# Mutational analysis of a nanobody designed against ADP-ribosylation factor 1

The target was ADP-ribosylation factor 1 from *Brassica rapa* subsp. *pekinensis*.

Target sequence: GILFTRMFSSVFGNKEARILVLGLDNAGKTTILYRLQMGEVVSTIPTIGFNVETVQYNNIKFQVWDLGGQTSIRPYWRCYFPNTQAVIYVVDSSDTDRIGVAKEEFHAILEEEELKGAVVLIFANKQDLPGALDDAAVTEALELHKIKSRQWAIFKTCAVKGEGLFEGLDWLSNTLKSGSG

Starting nanobody, numbered sequentially rather than by an antibody scheme: EVQLVESGGGLVKPGGSLRLSCAASGRTSSTENMAWFRQAPGKEREFVSAILRDGYTYYADSVKGRFTISRDNAKNSLYLQMNSLRAEDTAVYYCAAQTAQTNIYYEKAYDYWGQGTLVTVSS

The predicted pose of the binder on its target:
């Protein structure tokens, strides 16, 4: 809604910017986009085996796809890395069987040269589900404290109820303003 | 609104020990992780040690095995036990606190800071 619009309206001025929203399938990425109500979601018809959802808000593109899958499509992800100011990484906190895979994909994407300058926001999502790991447990499982030179934060979220999203995006907005100033 | 006040600094000989304390007051329930940083004359402030909300501890390589961080939540206090002190440990030591789970090594990720306490290690 209007609060999220106000958060980002002054962050980048007229510069084109990109925010990636990444995570394994079923992490809740699409629900987060719809809860934010920043614009119309446009799905790209896949030519090469992965689907990208795009939400355009003024000069900012939010672009979303699933990590994992076939290694042959991963080189095509690089088309989306230039001008990326932030990566929002969404984790299904209740899917403890796959959190090791989420860790591996997370650290691999952060090694990409075009993403070295990006600020990282982690959503430990699906906090409403039984057995969900809290933010401290997800921090441990993803080994976030190995990240020393990059700004990151983790927030507990329940995207279906909209809980925690404002706090995380507020942190992200303020962090991006500080970095640009 | 958290206030942090350090104490326990002073002059000590090489090989000696000191214990620093940091008393937290105000809205201390909003704090997550706490840390010690230090700044030697003419140098940038550097990470020394952190203790997370869940009790895990982290140390700079230069102090591992000599310094021990601890936290007493009932007293809202943070401590740094410093043993086997060396001349290069001479610095102003700062207590710091975070209000989010975030990068513990990055000083700009700390929302509250104390005034500092001077530790001098000299013969």
């Amino acid at each position: 809604g209007i609060l999220f619009t106000r958060m980002f309206s002054s962050v980048f001025g007229n510069k084109e910017a990109r925010i990636l929203v990444l995570g394994l399938d079923n992490a809740g990425k699409t629900t987060i986009l719809y809860r934010l109500q920043m614009g119309e979601v446009v799905s790209t018809i896949p030519t090469i085996g992965f689907n990208v959802e795009t939400v355009q808000y003024n000069n900012i593109k939010f672009q979303v796809w699933d990590l994992g899958g076939q290694t042959s499509i991963r080189p095509y992800w690089r088309c989306y890395f230039p001008n990326t100011q932030a990566v929002i990484y969404v984790v299904d906190s209740s899917d403890t069987d796959r959190i090791g895979v989420a860790k591996e994909e997370f650290h691999a994407i952060l090694e990409e040269e075009e993403l070295k300058g990006a600020v990282v926001l982690i959503f430990a999502n699906k906090q409403d589900l039984p057995g969900a790991l809290d933010d401290a447990a997800v921090t441990e499982a993803l080994e976030l404290h190995k990240i020393k030179s990059r700004q990151w934060a983790i927030f507990k979220t329940c995207a279906v109820k909209g809980e925690g999203l404002f706090e995380g995006l507020d942190w992200l907005s303020n962090t991006l303003k500080s970095g640009s100033g | 609104e958290v206030q942090l006040v350090e104490s326990g600094g002073g002059l000590v000989k090489p090989g000696g020990s000191l214990r620093l304390s940091c008393a937290a007051s105000g809205r201390t329930s909003s704090t997550e992780n706490m840390a010690w940083f230090r700044q030697a004359p003419g140098k940038e402030r550097e990470f020394v040690s952190a203790i997370l909300r869940d009790g895990y501890t982290y140390y700079a390589d230069s102090v591992k095995g000599r310094f021990t961080i601890s936290r007493d939540n009932a007293k809202n206090s943070l401590y740094l036990q410093m043993n086997s002190l060396r001349a290069e440990d001479t610095a102003v030591y700062y207590c710091a606190a975070q209000t989010a789970q975030t990068n513990i090594y990055y000083e700009k990720a700390y929302d509250y800071w104390g005034q500092g306490t001077l530790v001098t290690v000299s013969s």

All structures were computer models, and all effects on binding were predicted from them rather than measured.

## Mutant 1

The CDR3 mutations A100Q and Q101L were predicted to weaken binding, so the starting design remained the reference. Gln100 lay against target Phe155 and Trp171, where alanine had only grazed Phe155. Leu101 kept the main-chain hydrogen bond to target Ile154 and also reached Asp135. Binder Tyr56 lost contact with target Glu140, but the contacts did not clearly explain the decline.

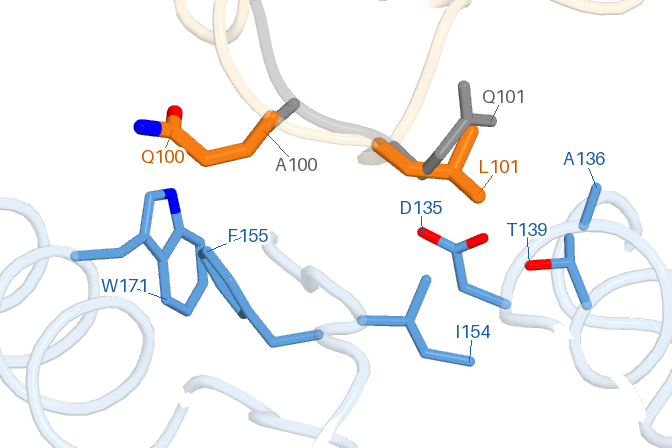
A100Q and Q101L near target Asp135, Ile154, Phe155 and Trp171, with old side chains in gray, new ones in orange and target residues in blue. Dashes in these pictures mark polar contacts in a single prediction; the text counts only contacts that most of the models share.

## Mutant 2

The calculation strongly disfavored D54R in CDR2 combined with Y105K in CDR3. In the reference, Asp54 had skimmed target Ala136 and Tyr105 had rested on target Lys148; the mutant could not be placed reliably. Replacing a ring with a positive charge beside that lysine may have caused repulsion.

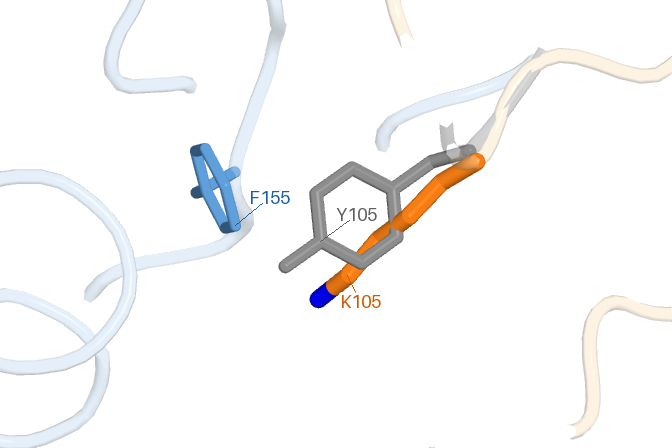
Y105K and target Phe155, with the reference superposed on the mutant pose.

## Mutant 3

N103S with I104T, both in CDR3, underperformed badly in silico and gave no dependable pose. Binder Asn103 had hydrogen-bonded to the target backbone at Ile147, Lys148 and Arg150 while lying against Trp152, and binder Ile104 had contacted target His145. Serine was probably too short to bridge that loop, although threonine also removed hydrophobic surface.

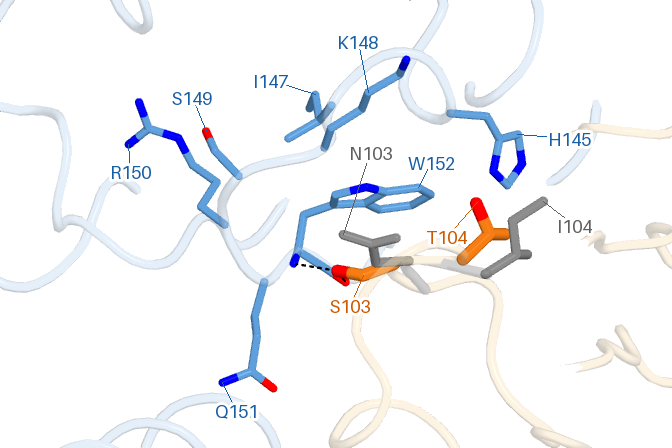
N103S and I104T beside target His145 and Ile147 through Trp152.

## Mutant 4

L52Q in CDR2, with Q101V and N103E, was predicted to be very harmful. No reliable arrangement replaced the contacts of binder Leu52 with target His145, binder Gln101 with target Ile154, or binder Asn103 with the target loop. A glutamate side chain cannot donate hydrogen bonds to backbone carbonyls, which plausibly contributed.

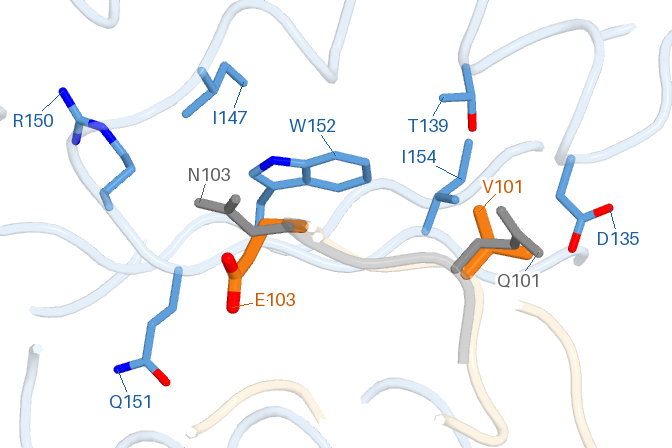
N103E and Q101V near target Ile147, Arg150, Trp152 and Ile154.

## Mutant 5

R53H in CDR2, with N103V and Y106T in CDR3, probably underperformed the reference in silico. The salt bridge from binder Arg53 to target Asp135 vanished, and the nanobody adopted a different pose. Val103 now met target Val41, Glu53 and Val55, while Thr106 hydrogen-bonded to target Glu40 instead of covering Gln151 as tyrosine had. The move suggested that the original anchoring had been lost.

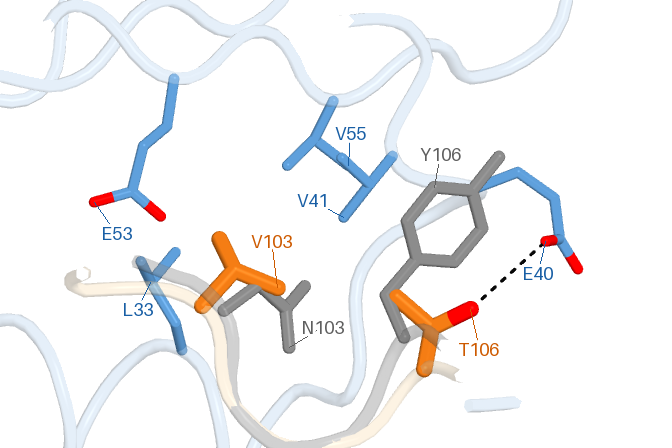
N103V and Y106T near target Glu40, Val41, Glu53 and Val55, with the reference overlaid.

## Mutant 6

Together, Y56S in CDR2 and Q101L were predicted to be harmless, but were not adopted. Ser56 gave up the ring's contact with target Glu140, and binder Ile104 left target His145. Leu101 added contacts with target Asp135 and Ala136, perhaps offsetting those losses.

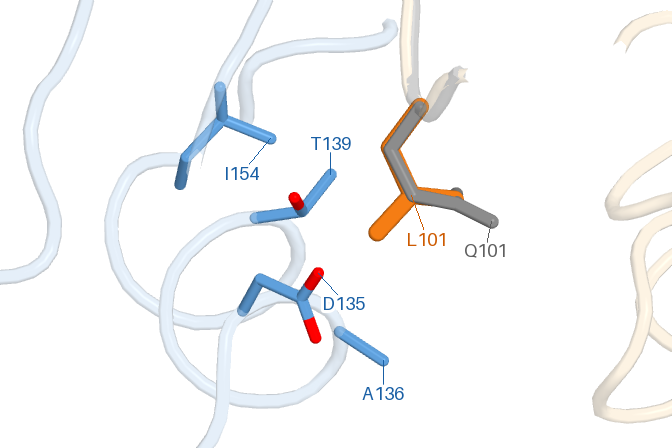
Q101L among target Asp135, Ala136, Thr139 and Ile154.

## Mutant 7

Pairing Q101L with Y106Q left predicted binding about the same, and the reference stood. Leu101 again reached target Asp135 and Ala136, while Gln106 traded contact with target Gln151 for a hydrogen bond to the Ser149 backbone. Binder Lys108 now met target Gln151, and binder Tyr105 bonded to the backbone of target His145. An aromatic ring at position 106 thus appeared dispensable.

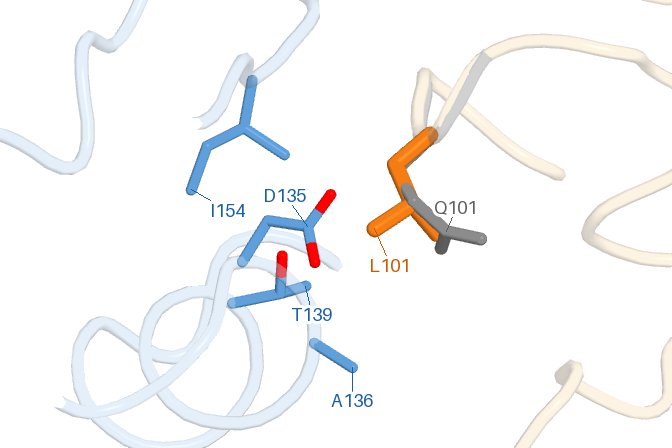
Q101L with target Asp135, Ala136 and Ile154.

## Mutant 8

R53V, N103V and I104L were together predicted to weaken binding greatly, and no trustworthy pose emerged. The valines could reproduce neither the salt bridge to target Asp135 nor the side-chain hydrogen bonds to the target loop. These losses seemed likelier causes than the conservative change beside target His145.

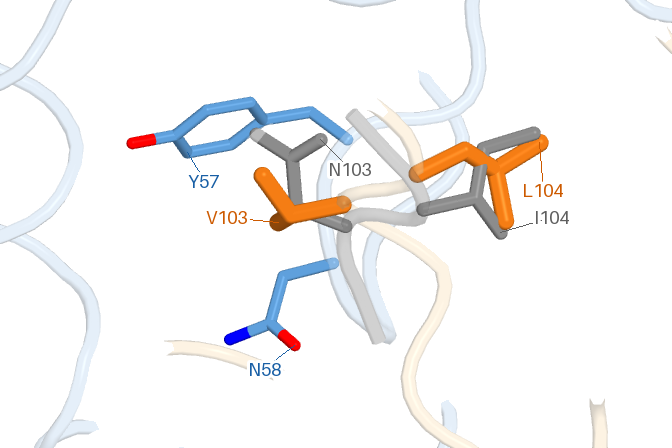
N103V and I104L near target Tyr57 and Asn58, with the reference superposed.

## Mutant 9

T31I in CDR1 with Y106I outperformed the starting design in silico and became the reference. Position 31 made no lasting target contact before or after. Ile106 kept the contact with target Gln151 and added Ser149, suggesting that a compact aliphatic side chain fitted this loop well, although neither mutation was tested alone.

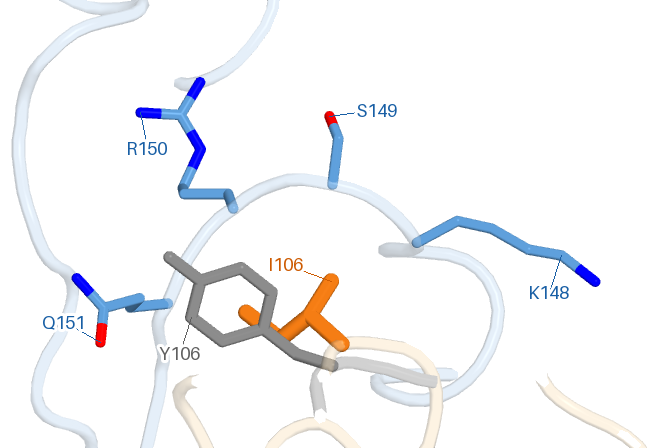
Y106I beside target Lys148 through Gln151.

## Mutant 10

The calculation was indifferent to N33A in CDR1 combined with A100Q and T102G, and the reference was kept. Position 33 had no persistent target contact in either form. Gly102 lost threonine's hydrogen bond to the backbone of target Trp152 and most of its contact with Ala153. In possible compensation, Gln100 bonded to the backbone of target Ile154 and lay on Phe155, while binder Gln101 bonded to target Thr139.

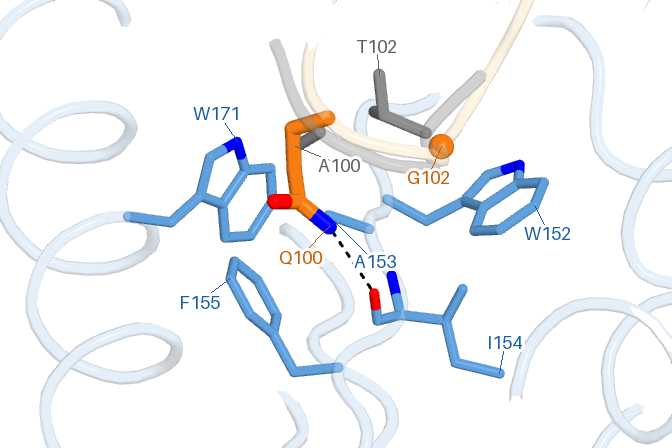
T102G and A100Q along target Trp152 through Phe155, with Trp171.

## Mutant 11

N103Q with Y105K was heavily disfavored by the calculation, which found no convincing pose. Glutamine retained the amide, but its extra methylene may have misaligned it with the target loop. Lys105 also removed a ring that had rested on target His145 and Lys148, so either mutation could have been responsible.

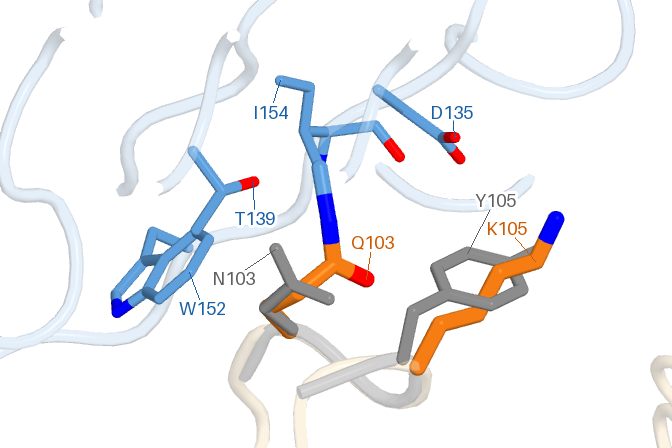
N103Q and Y105K near target Asp135, Thr139, Trp152 and Ile154, with the reference overlaid.

## Mutant 12

A100Q and Q101L, now on the T31I/Y106I background, were predicted to strengthen binding and were carried forward. Gln100 made fuller contact with target Phe155 than alanine had. Leu101 preserved the main-chain bond to target Ile154 and fitted against Asp135, Ala136 and Ile154, plausibly filling space between helix and strand. The same pair had been disfavored in mutant 1 with similar contacts, so its value apparently depended on the background, for reasons the contacts did not reveal.

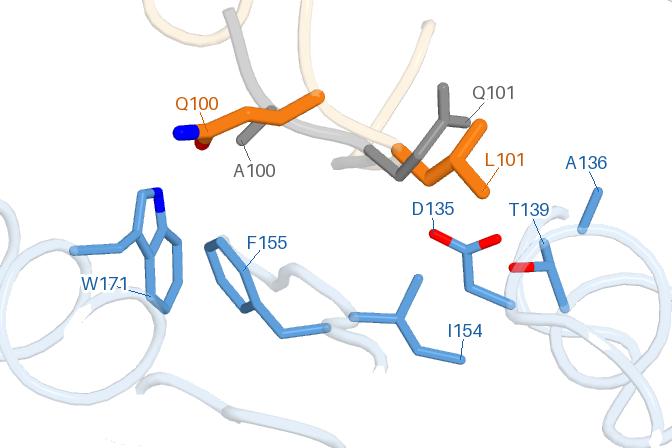
A100Q and Q101L among target Asp135, Ala136, Ile154 and Phe155.

## Mutant 13

A large loss of binding was predicted for T102V with N103V, and the nanobody's placement became uncertain. Both original side chains had hydrogen-bonded to the target backbone, Thr102 at target Trp152 and Asn103 along the preceding loop. Because the former bond had been lost without net cost in mutant 10, removal of the asparagine was the likelier cause.

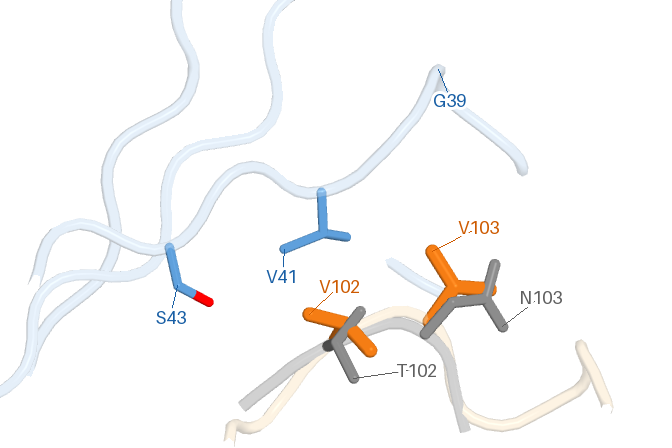
T102V and N103V near target Gly39, Val41 and Ser43, with the reference superposed.

## Mutant 14

The combination of Q100N, T102Y and Y105D severely underperformed in silico, with no credible pose. Asn100 shortened the side chain that had reached target Phe155, and Asp105 removed the ring lying on target Lys148. Tyr102 may also have been too bulky for the space beside target Trp152 and Ala153, but these effects could not be separated.

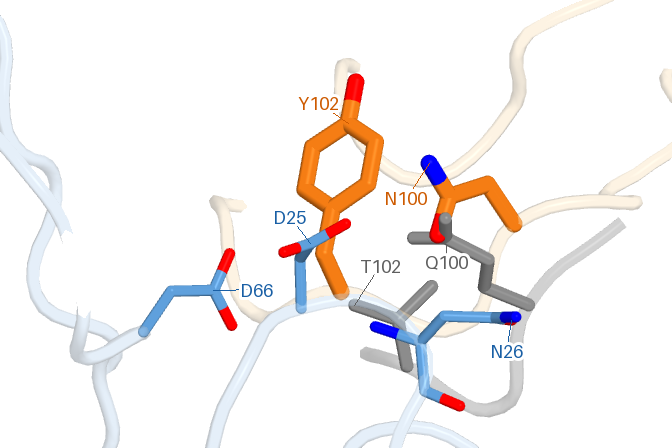
T102Y and Q100N near target Asp25, Asn26 and Asp66, with the reference overlaid.

## Mutant 15

L52N with T102G was computed to be roughly neutral and was not retained. Asn52 lost leucine's contact with target His145, and Gly102 only brushed the target strand. Meanwhile binder Tyr105 settled against target His145, binder Tyr56 regained target Glu140, and binder Gln100 bonded to the backbone of target Ile154, which may have restored the balance.

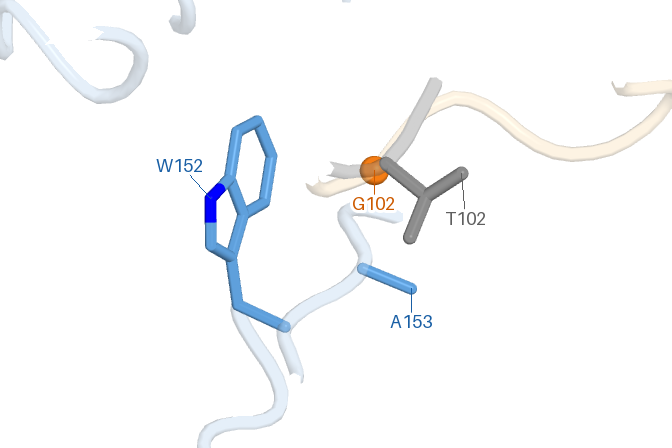
T102G beside target Trp152 and Ala153.

## Mutant 16

N33A, Y56S and T102G were slightly favored by the calculation and entered the reference. Neither position 33 nor position 56 held a stable target contact before or after. Gly102 gave up the bond to target Trp152, while binder Gln100 gained one to the backbone of target Ile154, as in mutants 10 and 15. Glycine may have let CDR3 settle differently, but the small gain could not be assigned to one mutation.

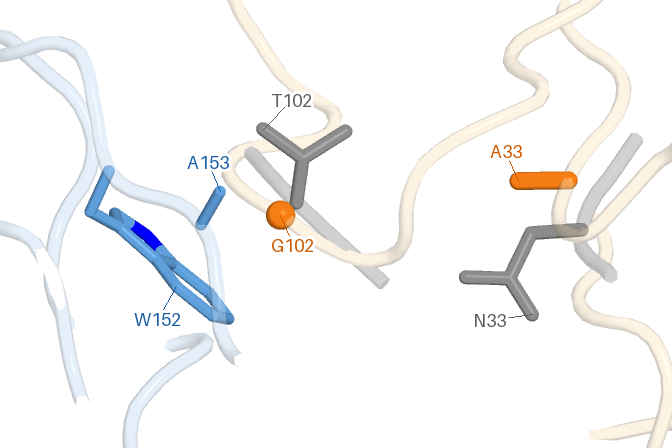
T102G and N33A with target Trp152 and Ala153.

## Mutant 17

Y58S in CDR2 with Y105D was predicted to be highly harmful. Asp105 formed a salt bridge with target Lys148, but lost tyrosine's packing there and its bond to the His145 backbone. Ser58 lacked the old ring's contact with target His145, which binder Leu52 also released. Binder Glu32 approached the like-charged target Asp135, and the bonds of binder Asn103 shifted. The new charge pair apparently could not replace the aromatic contacts.

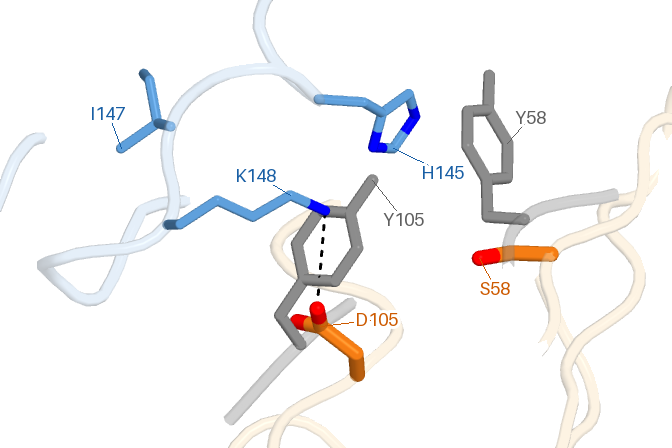
Y105D and Y58S near target His145, Ile147 and Lys148.

## Mutant 18

Combining L101W with Y105D sharply weakened predicted binding and left the pose unresolved. Tryptophan may have overfilled the space leucine had occupied between target Asp135, Ala136 and Ile154. However, Asp105 again removed tyrosine's contacts with target His145 and Lys148, which might alone have sufficed.

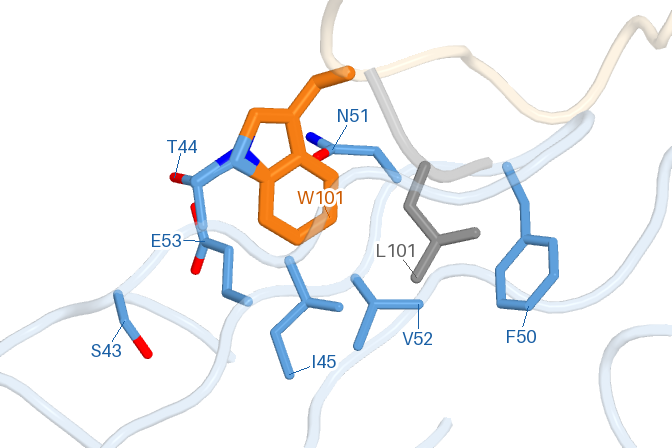
L101W near target Ile45, Phe50 and Val52, with the reference superposed.

## Mutant 19

L52N with Q100R was disfavored by the calculation. Arg100 reached target Trp171 but abandoned glutamine's contacts with target Ile154 and Phe155. Asn52 hydrogen-bonded to target His145 in place of leucine's packing, binder Tyr105 lost its bond to that residue, and binder Asp54 neared the like-charged target Glu140. Since L52N had been tolerated in mutant 15, arginine was the more plausible cause.

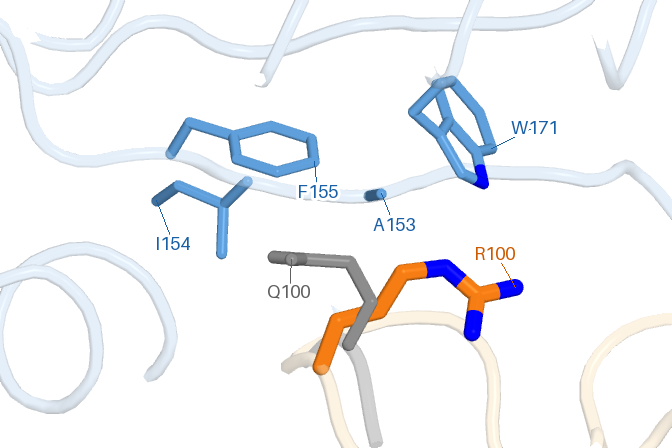
Q100R near target Ile154, Phe155 and Trp171.

## Final design and predicted preferences

Mutant 16 was the best design overall and far outperformed the start in silico. It carried T31I, N33A, Y56S, A100Q, Q101L, T102G and Y106I, and its interface was modelled with confidence.

Final sequence: EVQLVESGGGLVKPGGSLRLSCAASGRTSSIEAMAWFRQAPGKEREFVSAILRDGSTYYADSVKGRFTISRDNAKNSLYLQMNSLRAEDTAVYYCAAQTQLGNIYIEKAYDYWGQGTLVTVSS

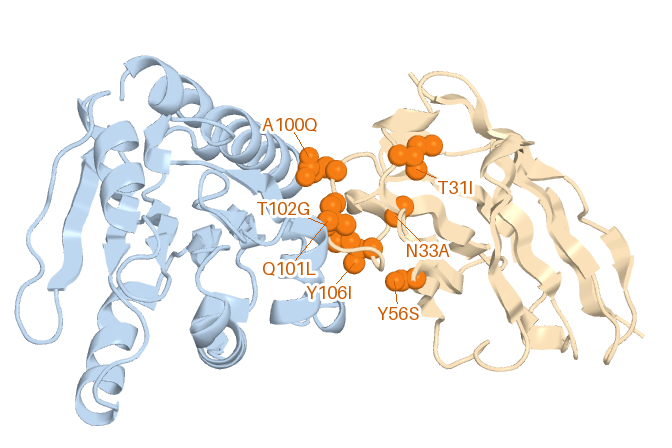
The final complex, with the target in pale blue, the nanobody in pale orange and mutated side chains as orange spheres.

The predictions favored a CDR3 that hydrogen-bonded to the target backbone between Ile147 and Ile154. Binder Asn103 appeared central: every mutant replacing this short amide fared worse or probably worse, although each carried other mutations. With Ile31 and Ile106 present, the preferred neighbors were glutamine at 100, against target Ile154 and Phe155, and leucine at 101, between that strand and the helix bearing target Asp135 and Ala136. Position 102 accepted threonine or glycine.

Around target His145 and Lys148, the models favored aromatic and hydrophobic cover from binder Tyr58, Tyr105 and, less strictly, Leu52. Binder Ile106 and Lys108 completed the interface at target Gln151. The changes to avoid, all judged in combination, were replacement of Asn103, either charge at 105, loss of the ring at 58, arginine at 100, and large aromatics at 101 or 102.